The target was large ribosomal subunit protein uL24 from Aeromonas hydrophila subsp. hydrophila.

Target sequence: MAAKIRREDEVIVLTGKDKGKRGKVTQVLIAKGKVIVEGINQVKKHQKPVPALGQAGGIVTKEAPIDVSNVALFNSATGKADRVGFRIEDGKKVRFFKSTGELVK

Starting minibinder sequence: SDDEDMARLRRLAQDIIRYVERGDEARAAAAVDQIKAMGVDPYVADDVLQVPRSLGTPIARRLVRRLKA

All structures and binding effects described here were computed rather than measured.

## Trial 1: E21G+V40L+V51M

The starting design served as the reference, meaning the best design so far. It could not be placed reliably on the target, so the contacts of binder E21 (helix 1), V40 (a loop) and V51 (helix 3) were unknown. E21G+V40L+V51M gave a predicted loss in affinity. The variant's placement was also uncertain, leaving the loss unexplained.

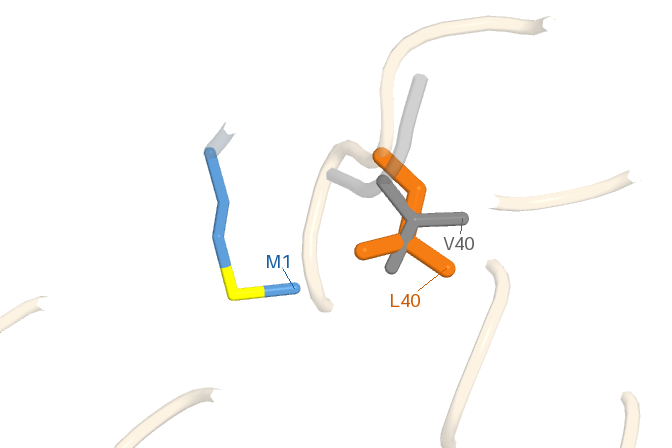
V40L is shown with the old side chain in gray, the new one in orange and target M1 in blue. Each close-up shows one of several predicted models, with close polar atoms joined by dashes; the discussion ignores those that don't recur across predictions.

## Trial 2: V40L+A60G

V40L was next paired with A60G in helix 4, again with no known contacts at either site. Here the pair lowered predicted binding. No dependable complex emerged, although the two losses cast suspicion on their shared mutation, V40L.

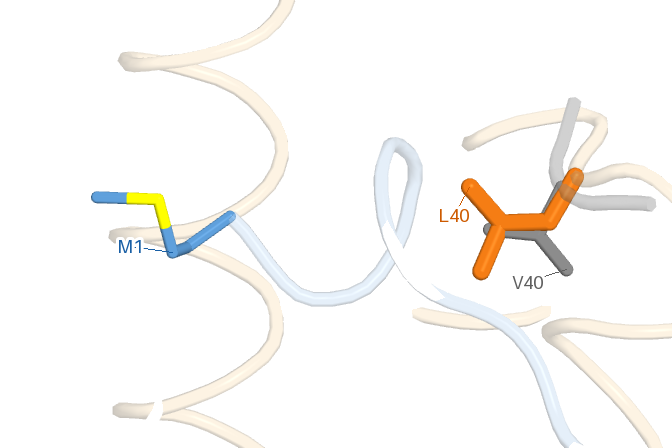
V40L is shown with target M1.

## Trial 3: I17V+E21G+V51M

E21G and V51M were combined with I17V, at another helix 1 position of unknown contacts. Introducing these mutations raised predicted affinity, and the variant became the reference. The binder now had a defined placement, in which M51 grazed target K32 while V17 and G21 made no lasting contact. These sparse contacts did not explain the gain, and no single mutation could be credited.

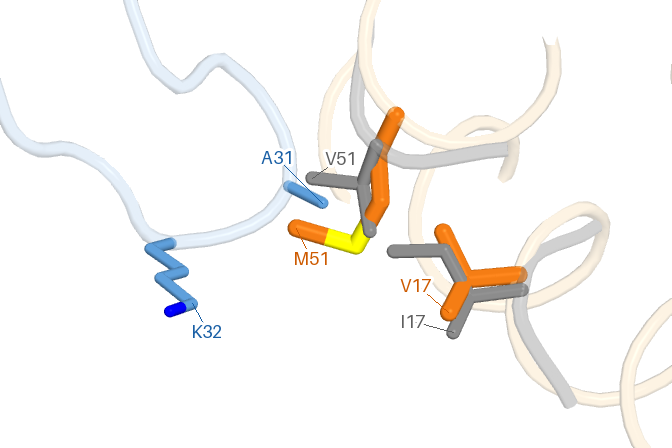
V51M and I17V are shown with target A31 and K32.

## Trial 4: R10M+G39K

Binder R10, in helix 1, lay against target A31 and G33 and hydrogen-bonded to the backbone of K32. Binder G39, in the loop, shared a backbone hydrogen bond with target M1. When introduced, R10M+G39K severely impaired predicted binding. The binder lost its defined placement, perhaps because methionine could not replace arginine's hydrogen bond or lysine strained a loop suited to glycine.

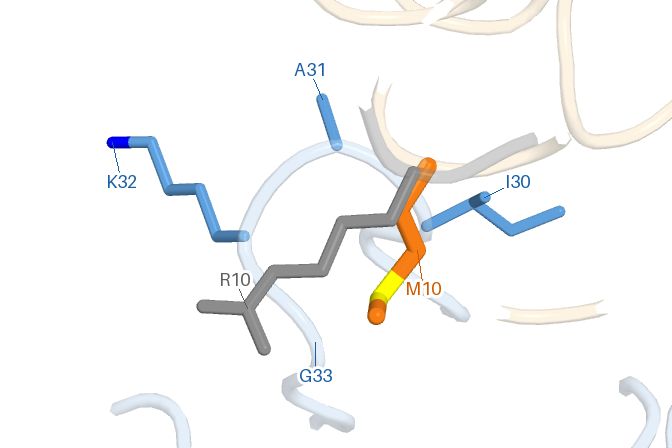
R10M is shown with target I30, A31, K32 and G33.

## Trial 5: Q50N

Binder Q50, in helix 3, touched and hydrogen-bonded to target Q27. The prediction for Q50N was no real difference, and the reference was retained. The shorter amide bonded to the backbone of target V28 instead, while binder M51 settled against target K32 and binder M6 left target M1. These exchanges may have cancelled out.

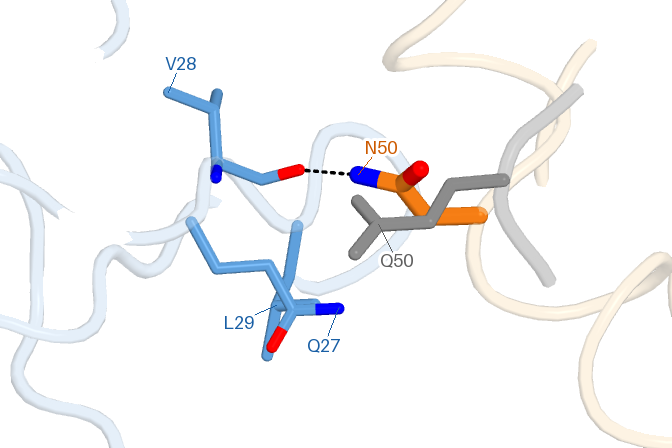
Q50N is shown with target Q27, V28 and L29.

## Trial 6: D2L+V40W

Binder D2, in helix 1, touched target F86 and formed a salt bridge with K93, while binder V40 rested on target M1. Here D2L+V40W sharply lowered predicted binding. No reliable complex remained. Either the lost charge or the bulk of tryptophan in the loop could have been responsible.

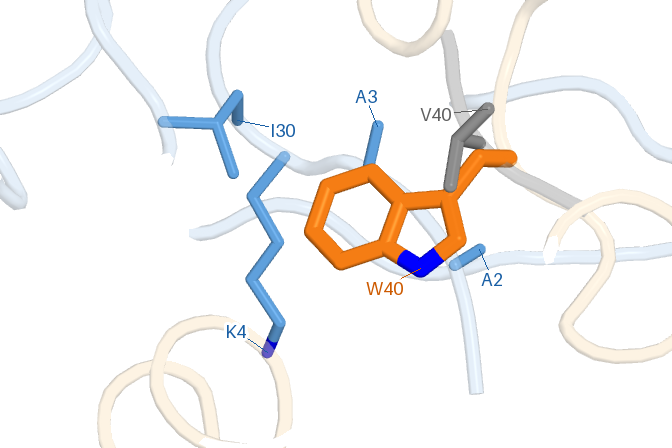
V40W is shown with target A2, A3, K4 and I30, with the old binder overlaid on the new pose.

## Trial 7: Y43D

Binder Y43, in helix 3, lay against target A2 and R6 and hydrogen-bonded to the backbone of A3. Introducing Y43D slightly raised predicted affinity, and it was carried forward. Binder D43 and D41 both gained salt bridges to target R6, although binder M6 left target M1. Pairing two carboxylates with the arginine apparently just outweighed the lost tyrosine contacts.

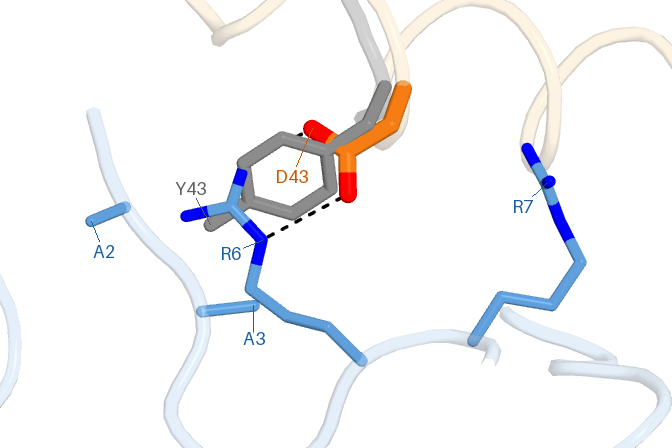
Y43D is shown with target A2, A3, R6 and R7.

## Trial 8: V40L+D43Y

Binder V40 touched target M1, and binder D43 paired with target R6. When introduced together, V40L+D43Y greatly impaired predicted binding, and the placement became uncertain. Since D43Y merely reversed a slight gain, V40L probably contributed substantially.

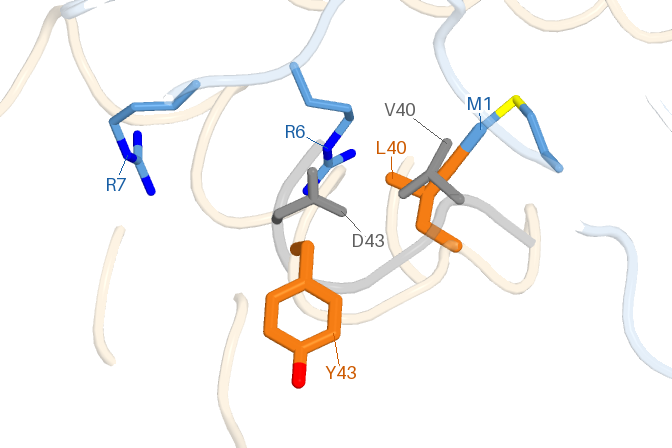
D43Y and V40L are shown with target M1, R6 and R7.

## Trial 9: V40L

V40L alone altered the binder loop's contact with target M1. The computed result was a loss in affinity, with no dependable complex. Leucine is also hydrophobic, so the site seemed to depend on valine's smaller, beta-branched shape.

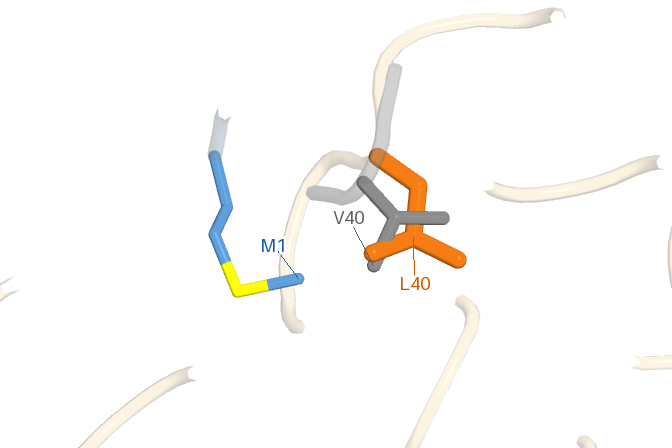
The single mutation V40L is shown with target M1.

## Trial 10: L9I

Binder L9, in helix 1, contacted target M1 and I30. Here L9I slightly lowered predicted binding. Isoleucine retained only the M1 contact, and binder R10 lost its hydrogen bond to target K32 and its packing against A31. New salt bridges from binder D5 and D46 to target K93 and R7, respectively, apparently fell short of compensating for isoleucine's altered reach.

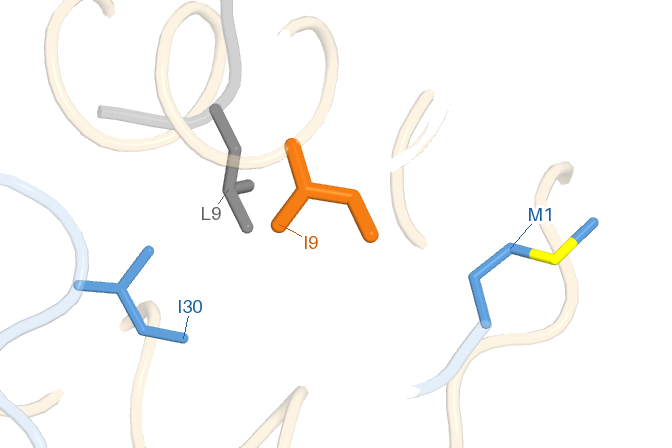
L9I is shown with target M1 and I30.

## Trial 11: D41M

Binder D41, in the loop, shared a backbone hydrogen bond with target M1 and lay against R6 in a salt bridge. Introducing D41M lowered predicted affinity. Methionine still touched target R6 but lost both polar interactions. The salt bridge of binder D43 also disappeared, and binder L9 and M38 left target M1, suggesting that the aspartate organized the surrounding interface.

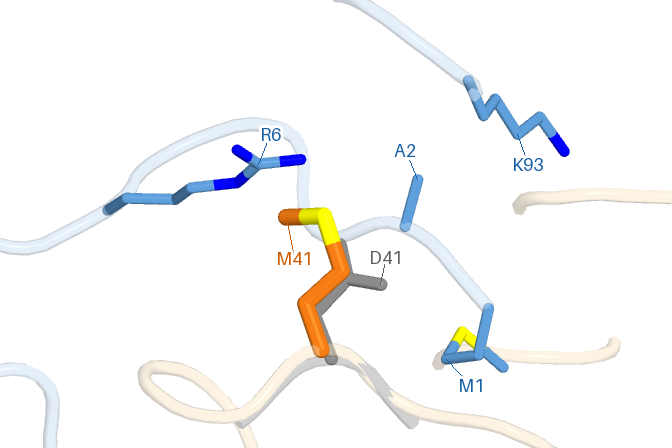
D41M is shown with target M1, A2, R6 and K93.

## Trial 12: V40M+V48W

Binder V40 rested on target M1, and binder V48, in helix 3, on target I30. When introduced, V40M+V48W severely impaired predicted binding. The binder could no longer be placed reliably. The larger side chains may have crowded this hydrophobic patch, though their effects could not be separated.

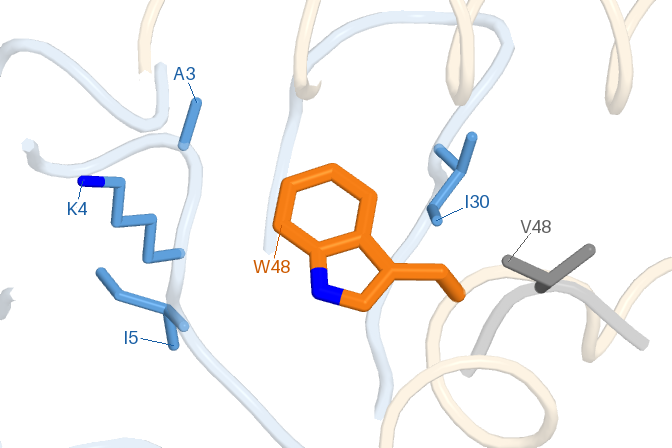
V48W is shown with target A3, K4, I5 and I30, with the old binder overlaid on the new pose.

## Trial 13: D47E

Binder D47, in helix 3, formed a salt bridge with target R7 and lay against V28 and I30. D47E gave a large predicted loss in affinity and no well-defined complex. Because the charge was preserved, the extra methylene probably did not fit the site.

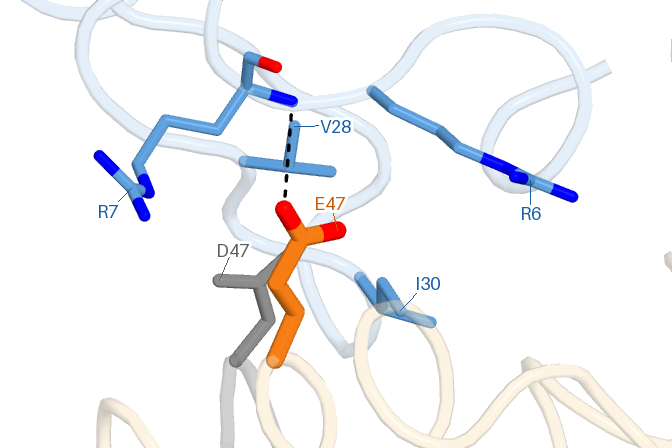
D47E is shown with target R6, R7, V28 and I30.

## Trial 14: M51E

In the current reference, binder M51 rested against target K32. Here M51E slightly raised predicted binding, and the variant became the reference. Glutamate formed a salt bridge with that lysine, probably a modestly better match for a charged neighbor than hydrophobic contact alone.

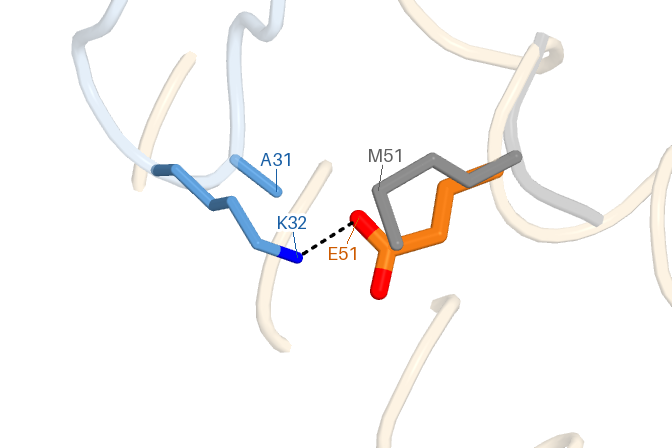
M51E is shown with target A31 and K32.

## Trial 15: V44D

Binder V44, in helix 3, only brushed target M1, A3, R6 and I30. Introducing V44D greatly lowered predicted affinity. Aspartate contacted target A2, hydrogen-bonded to the backbone of A3 and paired with R6. However, binder D43 lost its salt bridge and binder G39 its hydrogen bond to target M1. A partly buried charge, competing for the same arginine, may have cost more than it gained.

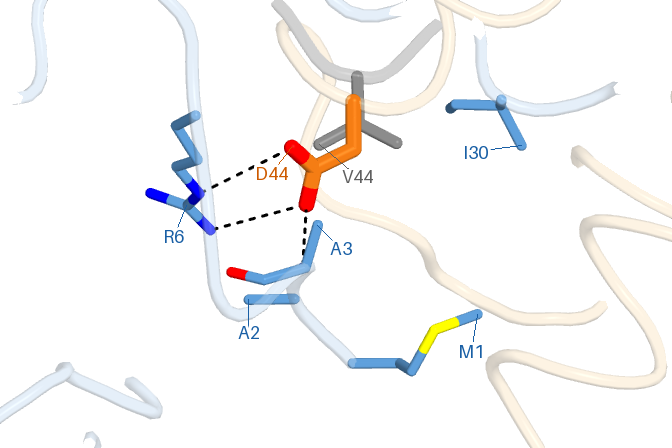
V44D is shown with target M1, A2, A3, R6 and I30.

## Trial 16: D47Q

Binder D47, paired with target R7 beside V28 and I30, was changed to a neutral amide. When introduced, D47Q severely impaired predicted binding. Glutamine kept the packing but replaced the salt bridge with a hydrogen bond to the backbone of target R7, and binder D2, D3 and D5 lost contacts. Taken with D47E, this suggested a need for a short side chain, probably a charged one.

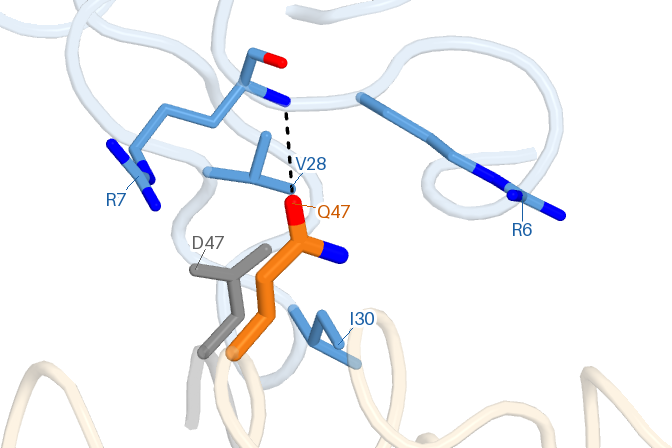
D47Q is shown with target R6, R7, V28 and I30.

## Trial 17: V17I+Q50F

Binder V17 grazed target A31, and binder Q50 now made only glancing contact with target Q27, V28 and L29. V17I+Q50F gave a predicted gain in affinity, and both were carried forward. Binder F50 lay against target Q27 and L29, binder D47 hydrogen-bonded to target Q27, and binder E51 reached target L29. As I17 remained marginal, the ring's broad surface was the likelier cause, though it was not tested alone.

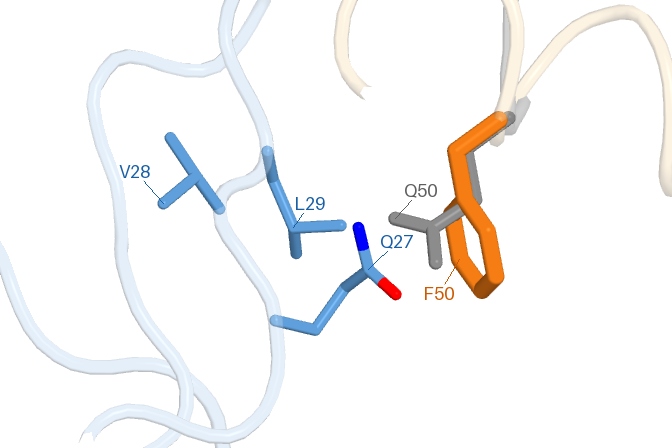
Q50F is shown with target Q27, V28 and L29.

## Trial 18: D43Y+G56E

Binder D43 paired with target R6, whereas binder G56, in a loop, had no lasting target contact. Here D43Y+G56E lowered predicted binding. Tyrosine hydrogen-bonded to target R6 and the backbone of A3, but both salt bridges to R6 were lost. This agreed with trial 7, although binder E56, still without steady contact, might also have disturbed its loop.

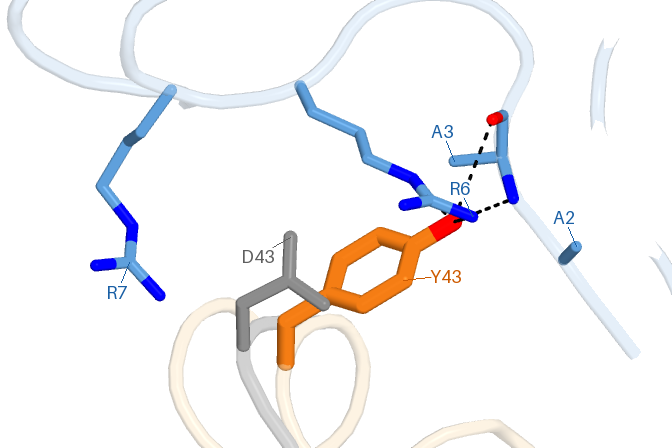
D43Y is shown with target A2, A3, R6 and R7.

## The resulting design

The best design came from trial 17 and differed from the start by E21G+Y43D+Q50F+V51E. Its predicted binding was far better than that of the start, with moderate confidence in the modelled interface.

Final sequence: SDDEDMARLRRLAQDIIRYVGRGDEARAAAAVDQIKAMGVDPDVADDVLFEPRSLGTPIARRLVRRLKA

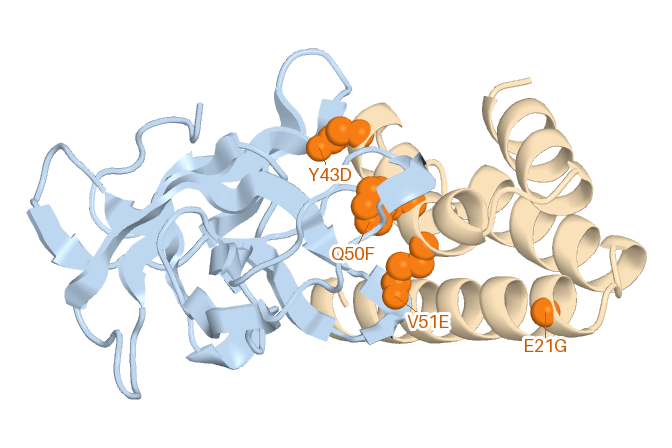
The final complex is shown with the target in pale blue, the binder in pale orange and side chains that differ from the start as orange spheres.

The predictions favored acidic binder residues facing the target's basic ones: D41 and D43 at R6, D47 at R7, and E51 at K32. They also favored a close hydrophobic fit around target M1 and I30, involving binder L9 and V40, and probably an aromatic ring at binder position 50 against target Q27 and L29. Binder D2, R10, G39 and V48 appeared worth keeping, although each was changed only in combination. The changes to avoid, on these predictions, were enlarging binder V40, lengthening D47, removing the acid at 41 or 43, and adding one at 44.